# Side-chain swaps in a minibinder against a NIPSNAP protein

The target is a NIPSNAP domain-containing protein from Pseudomonadota.

Target sequence: MIVEERIYRIRNGCMSRYLKLVQDEGLPLQQPVLGNLLGYFTTEIGALSQVVHWWGYADLEDRRVRRQQLAADPRWQEFIPRLSELIEQAENRILVPTAFSPLQHVLSDRAGRSDLPRE

Starting minibinder: MKLTPEVREQVAAEARRLLRLQPPGRVDVTEIYRGVLARFPGLSPADRAKARTVINLVIGQHMNL

Predicted complex (target, then binder):
């Protein structure tokens, strides 16, 4: 199982617009296809207009298939440019949960998805 | 200059070129906009807006937004 962390710096003055677009249009298209939103955060102290969001996948192939499906949706294609306009910088990385990550109930509901040992 | 299908593809290609120069896992979106639009200074304001939409789509696809 993997977790993708995505970090966006949002253009100054645009955080409310960004969050409204994500809530009203982005997530309704993303969640059914990507399947496992683990968290979505803004920065409260010390950071400049950043969001952080986490998505779980069984593995990188699961991520590739699901994101290809999302990318093929015409509603998503129309949405992407409007969201990208509000983003000044984007980063991502792939994380492997530790045994003490509090994700085990979500992983148990998806049991049998991995052909490889977890650890 | 008009945003013909040929110019639209040139805009997309330049965006992809500049994106390949970005560090892995990180994109400076403002830098991509400025770099691409600087190569097409003859576009009308309306056509620049349409070009930004093309650039944003390429960026979003590159970043898997």
């Amino acid at each position: 199982m993997i977790v993708e962390e995505r970090i966006y710096r949002i253009r100054n003055g645009c955080m409310s617009r960004y969050l409204k677009l994500v809530q009203d249009e982005g997530l309704p298209l993303q969640q059914p296809v990507l399947g496992n939103l683990l968290g979505y955060f803004t920065t409260e102290i010390g950071a400049l207009s950043q969001v952080v969001h986490w998505w779980g996948y069984a593995d990188l192939e699961d991520r590739r298939v699901r994101r290809q499906q999302l990318a093929a949706d015409p509603r998503w294609q129309e949405f992407i440019p409007r969201l990208s306009e509000l983003i000044e910088q984007a980063e991502n990385r792939i994380l492997v949960p530790t045994a003490f990550s509090p994700l085990q109930h979500v992983l148990s509901d998806r049991a049998g998805r991995s052909d490889l040992p977890r650890e | 200059m008009k945003l013909t299908p040929e110019v639209r593809e040139q805009v997309a290609a330049e965006a992809r070129r500049l994106l390949r120069l970005q560090p892995p896992g990180r994109v400076d979106v403002t830098e991509i906009y400025r770099g691409v639009l600087a190569r097409f200074p003859g576009l009308s304001p309306a056509d620049r807006a349409k070009a930004r939409t093309v650039i944003n789509l390429v960026i979003g696809q590159h970043m898997n937004l």

All structures and outcomes here are computed from models of the binding interface, not measured.

## 1. N64Q

Problem: Binder loop residue N64 rests on target R67, and its backbone hydrogen-bonds to R6 and R67. Is N64Q neutral for predicted binding?

Solution: Yes, neutral. Q64 keeps those contacts and adds a hydrogen bond to target R63, perhaps offset by one lost between binder N56 and target P81. The starting sequence remains the parent, the best design so far.

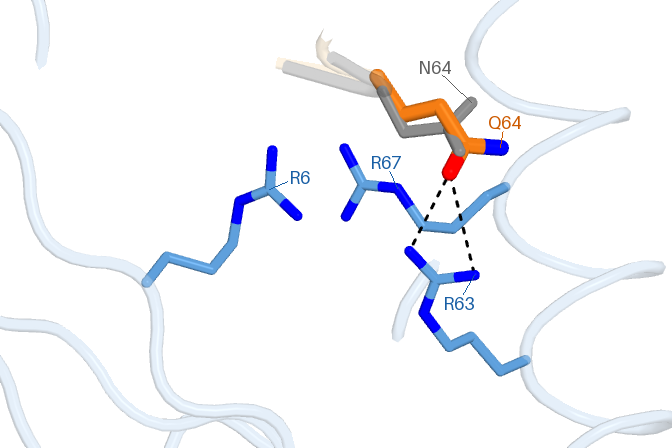
N64Q beside target R6, R63 and R67, with the old side chain gray, the new one orange and target residues blue. Dashes in these pictures mark polar contacts in a single prediction; the description keeps to bonds found in a majority of the models.

## 2. R26K

Problem: R26, on the binder's strand, lies against target E91. Is the R26K variant predicted to bind less or more avidly than the parent?

Solution: About equally avidly, so the parent stays. K26 forms a salt bridge with E91, and binder D28 meets target Q89. Competition from water may limit the charge pair's value.

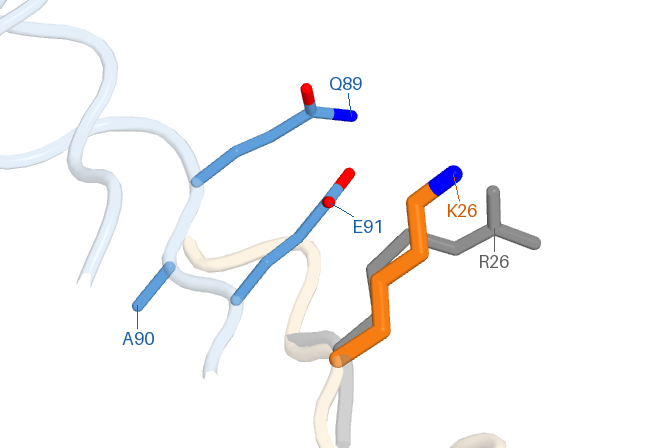
R26K with target Q89, A90 and E91.

## 3. L57A

Problem: L57, in the binder's third helix, touches target Q77 and I80. For predicted binding, is L57A an upgrade or a downgrade?

Solution: Neither; a sideways move, and not kept. Alanine only grazes target P81, and binder T53 and N56 each give up an interaction with that proline. The leucine's bulk appears dispensable.

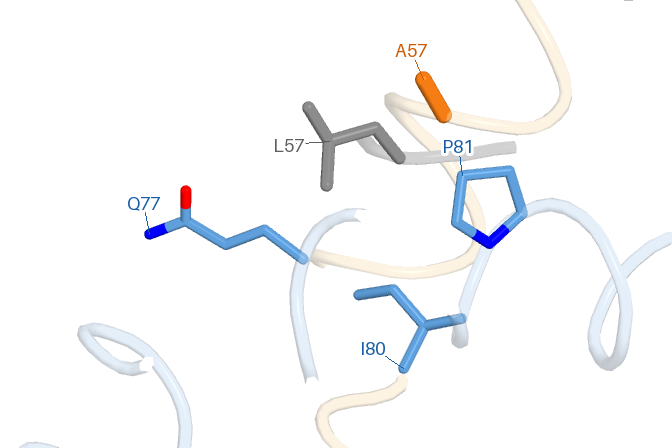
L57A with target Q77, I80 and P81.

## 4. M63F

Problem: M63 ends the binder's third helix, touching target A90 and hydrogen-bonding through its backbone to R6. Is M63F neutral as far as modelled binding goes?

Solution: Yes, and the parent stays. The ring also reaches target E91 and N92, but binder N56 loses its bond to target S84, and binder L57 leaves target I80. Gains and losses may cancel.

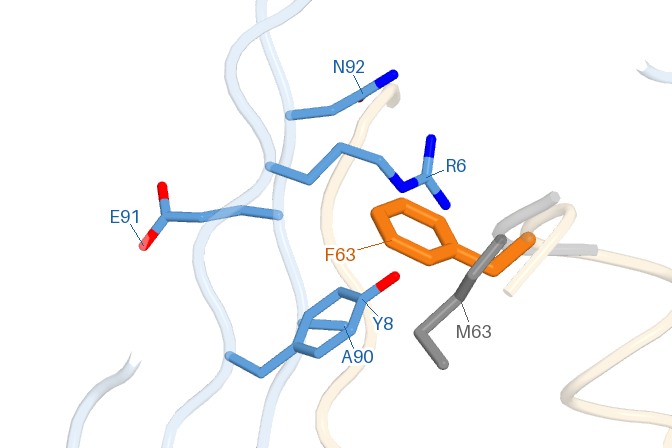
M63F with target R6, Y8, A90, E91 and N92.

## 5. N64Y and L65Q

Problem: In the binder's tail, N64 contacts target R6 and R67, while L65 nestles against target Y8, S84 and I87. With N64Y and L65Q, should we expect less or more avid binding?

Solution: Much the same, and neither swap is kept. Y64 lies against target R6, R67, W76 and I80 and hydrogen-bonds to Y8. Q65 makes only a backbone hydrogen bond to target R63. The new ring may compensate for the leucine's lost packing.

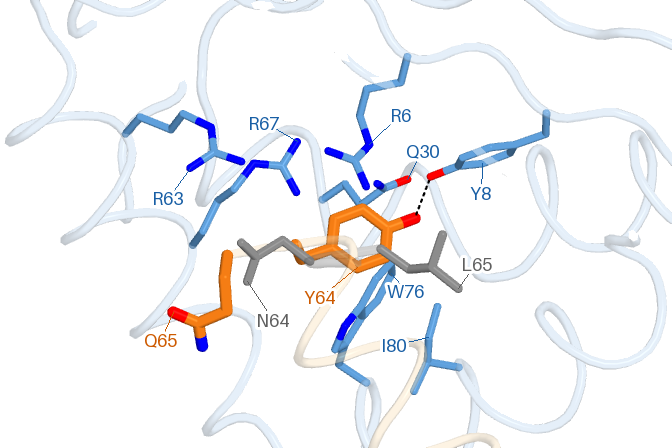
N64Y and L65Q with target R6, Y8, Q30, R63, R67, W76 and I80.

## 6. R26S and M63Y

Problem: Binder R26 touches target E91, and binder M63 contacts target A90 and R6. Is R26S with M63Y a predicted upgrade or downgrade?

Solution: A downgrade, so the parent stands. The binder cannot be placed reliably on the target, leaving no contacts to explain the result or single out either swap.

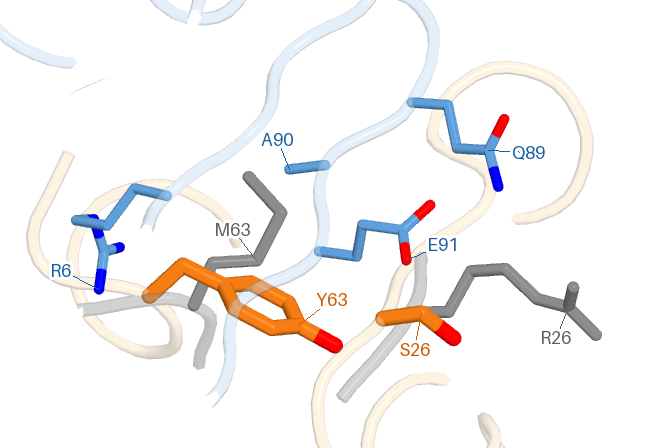
R26S and M63Y with target R6, Q89, A90 and E91.

## 7. R26H and R52K

Problem: Binder R26 leans on target E91, while R52, in the third helix, sits near the like charge of target R11. Are R26H and R52K together neutral for computed binding?

Solution: Yes, neutral, and neither carries forward. H26 keeps E91 and also touches and hydrogen-bonds to target Q89. K52 makes no lasting contact, so any relief from repulsion brings no evident net benefit.

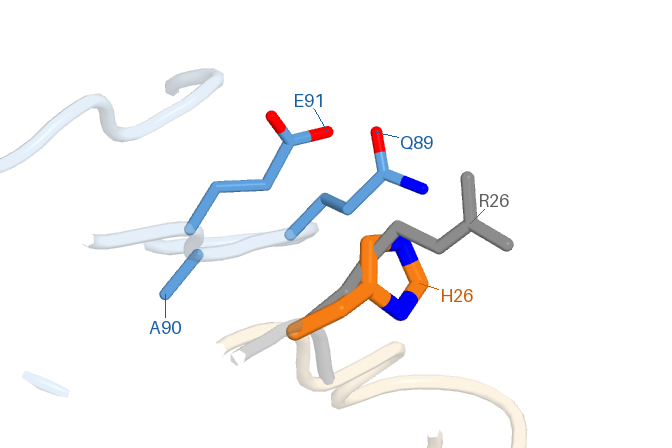
R26H with target Q89, A90 and E91.

## 8. R26M

Problem: R26M removes the binder's positive charge beside target E91. Does this variant bind less or more avidly in the model?

Solution: About equally avidly, and the parent keeps R26. Methionine lies against E91 as arginine does, suggesting that a long side chain serves here without a charge.

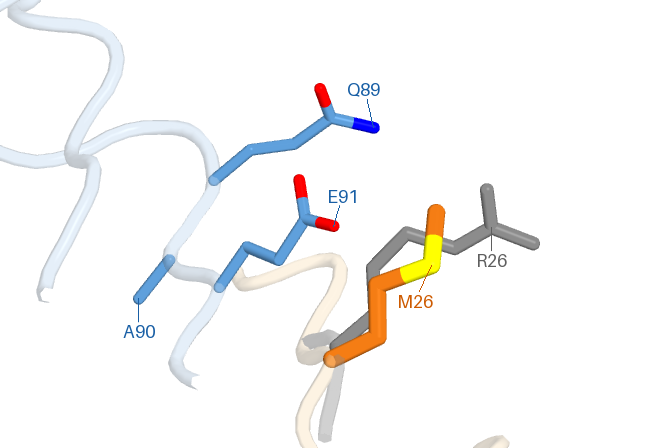
R26M with target Q89, A90 and E91.

## 9. L65Y

Problem: The binder's last residue, L65, touches target Y8, S84 and I87, with a backbone hydrogen bond to R67. Is L65Y an upgrade or a downgrade in predicted binding?

Solution: Neither, so L65 stays. Tyrosine adds packing with target I80 and A90 and a backbone bond to Y8. However, binder T53 and L57 lose target P81 and I80 respectively, so contact may simply be redistributed.

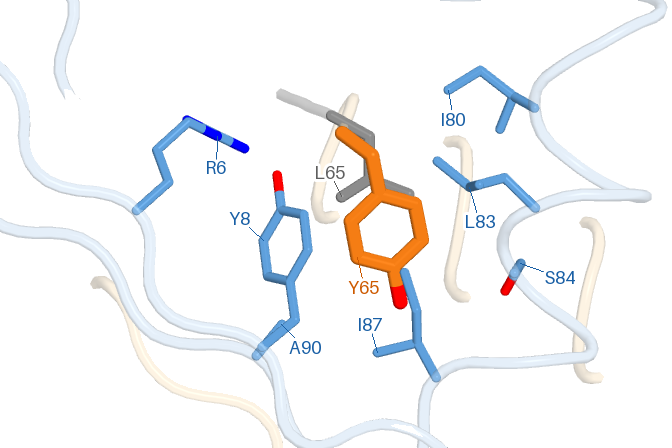
L65Y with target R6, Y8, I80, L83, S84, I87 and A90.

## 10. V29F

Problem: V29, in the binder's second helix, touches target I87 and E88 and pairs its backbone with that of E88. Is V29F neutral for predicted binding?

Solution: No, it is beneficial, and this design becomes the parent. F29 keeps those contacts and spreads onto target S84, Q89 and A90, while binder Y33 gains a hydrogen bond to the S84 backbone. The broad ring probably covers surface that valine cannot reach.

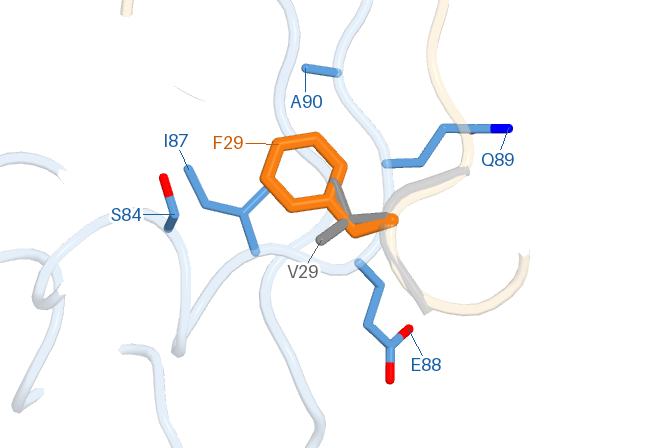
V29F with target S84, I87, E88, Q89 and A90.

## 11. R52P and N64D

Problem: In this parent, binder R52 forms a salt bridge with target E85, and binder N64 still contacts target R6 and R67. Is the R52P, N64D variant expected to bind less or more avidly?

Solution: Less avidly, and it is dropped. D64 gains a salt bridge with target R63, but P52 has no stable contact, and binder Y33, T53 and N56 lose interactions. Proline removes the E85 bridge and may distort the helix, although the swaps are not tested separately.

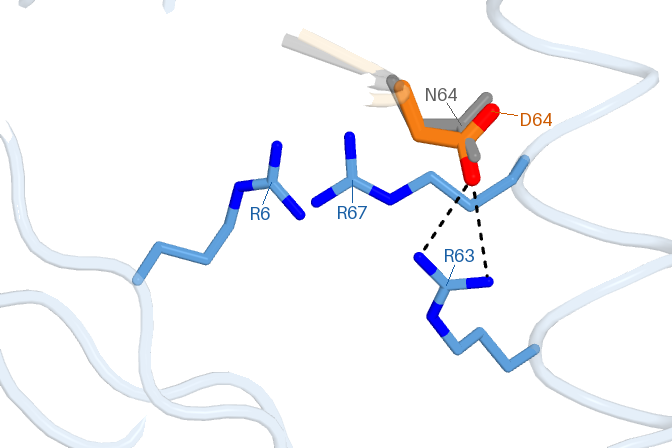
N64D with target R6, R63 and R67.

## 12. F29L

Problem: Binder F29 covers target S84 and I87 through A90. For modelled binding, is F29L an upgrade or a downgrade?

Solution: A downgrade, so F29 stays. Leucine keeps the backbone pairing but misses S84 and A90, and binder T53, N56 and L65 also lose interactions. With valine and leucine both behind phenylalanine, reach and shape seem to matter beyond hydrophobicity.

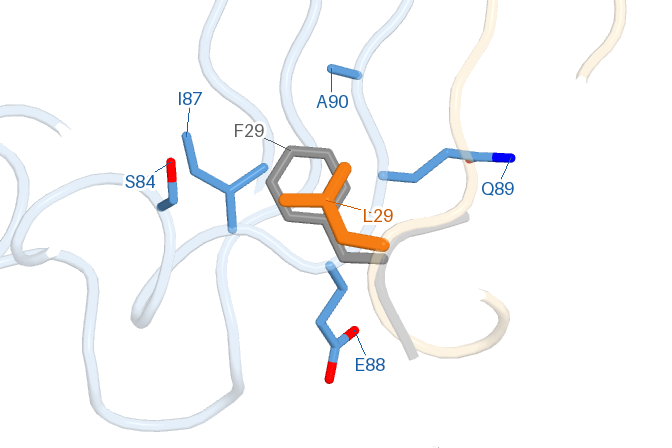
F29L with target S84, I87, E88, Q89 and A90.

## 13. L57Y

Problem: Binder L57 now rests on target P81. Is L57Y neutral as far as predicted binding goes?

Solution: Yes, neutral, and not kept. Tyrosine touches target Q77 as well as P81, while binder Y33 loses its bond to target S84. Extra bulk here apparently buys little.

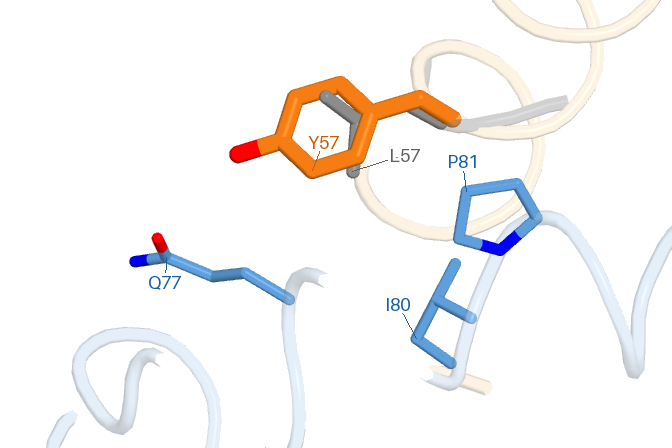
L57Y with target Q77, I80 and P81.

## 14. L57S

Problem: L57S replaces the binder leucine touching target P81 with a small polar residue. Is computed binding less or more avid?

Solution: About equally avid, and the parent stands. Serine merely brushes P81, and binder T53 slips off it. Since alanine, tyrosine and serine are all tolerated, position 57 probably contributes little.

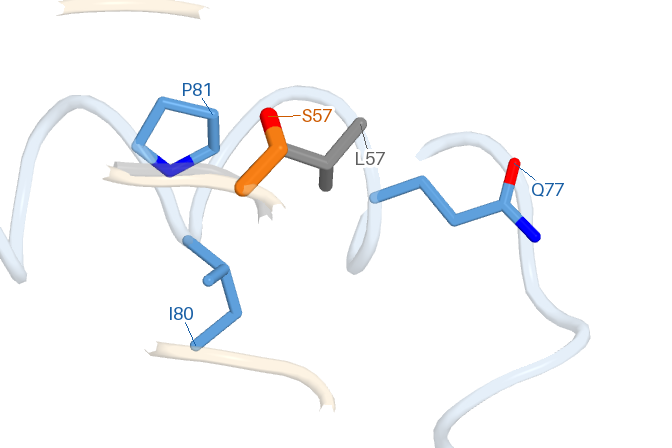
L57S with target Q77, I80 and P81.

## 15. Y33R

Problem: Y33, in the binder's second helix, hydrogen-bonds to the backbone of target S84. Is Y33R a predicted upgrade or downgrade?

Solution: A large upgrade, and the new parent. R33 bonds to the backbones of target S84 and I87. Binder T30 gains backbone pairing with target E88, and binder N56 meets target E85 while losing its bond to P81. Arginine's flexible arm and donor-rich tip likely suit these backbone carbonyls better than tyrosine's hydroxyl.

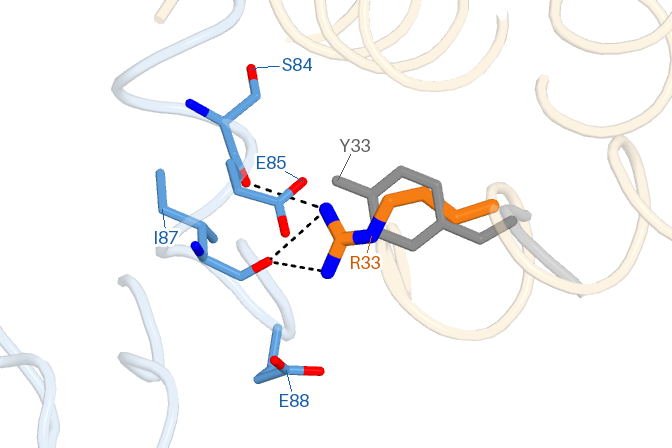
Y33R with target S84, E85, I87 and E88.

## 16. M63F and N64D

Problem: Binder M63 contacts target A90 and R6, and binder N64 contacts target R6 and R67. Is M63F with N64D neutral for predicted binding?

Solution: No, it is beneficial, and both swaps join the parent. F63 lies against target R6, Y8, A90, E91 and N92, while D64 adds a salt bridge with target R63. Broader packing and a negative charge among arginines plausibly help. M63F alone is neutral in design 4, but that parent differs, so neither swap can claim the credit.

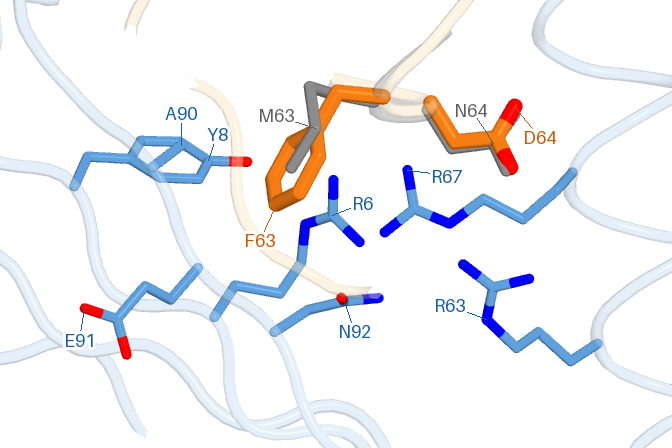
M63F and N64D with target R6, Y8, R63, R67, A90, E91 and N92.

## 17. R26L and R33S

Problem: Binder R26 touches target E91, and binder R33 bonds to the target backbone at S84 and I87. With R26L and R33S, is binding predicted to be less or more avid?

Solution: Less avid, so the parent stays. L26 touches target Q89 and E91, but S33 has no persistent contact, and binder N56 loses its packing with target E85. Serine's short reach is the likelier cause, since position 26 tolerates several other residues, though neither swap is isolated.

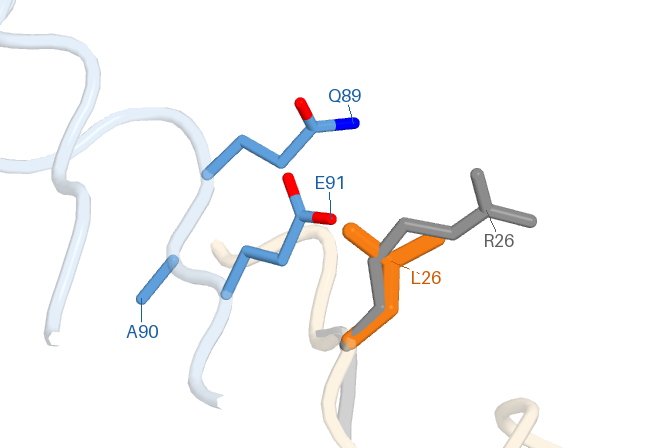
R26L with target Q89, A90 and E91.

## What the target wants

The best design comes from step 16. It carries V29F, Y33R, M63F and N64D and is predicted to bind far better than the start.

Final sequence: MKLTPEVREQVAAEARRLLRLQPPGRVDFTEIRRGVLARFPGLSPADRAKARTVINLVIGQHFDL

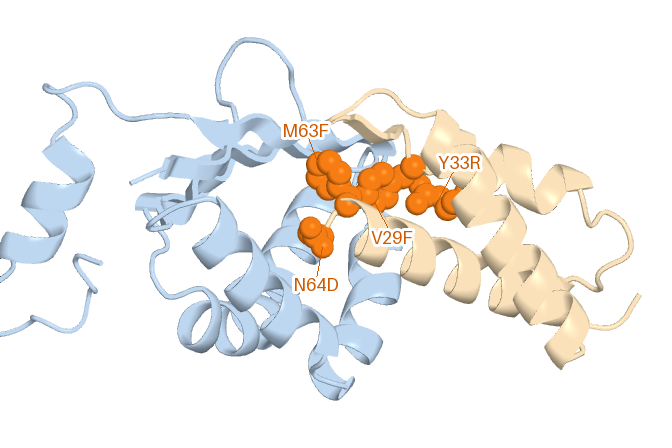
The final complex, with the target pale blue, the binder pale orange and side chains that differ from the start as orange spheres.

The predictions favor a binder whose G25, V27, F29 and T30 pair backbone to backbone with the target strand from E88 to N92. The clearest side-chain preferences are phenylalanine at binder position 29, spanning target S84 and I87 through A90, and arginine at 33, reaching the backbones of target S84 and I87. Binder F63 and D64 are favored as a pair, setting a ring against the target's strands and an acid near its arginines.

Binder position 57 is permissive, and 26 accepts lysine or methionine, so extra contacts there promise little. The predictions argue against smaller aliphatic residues at 29. On the weaker evidence of paired swaps, they also discourage serine at 33, proline at 52, and R26S combined with M63Y.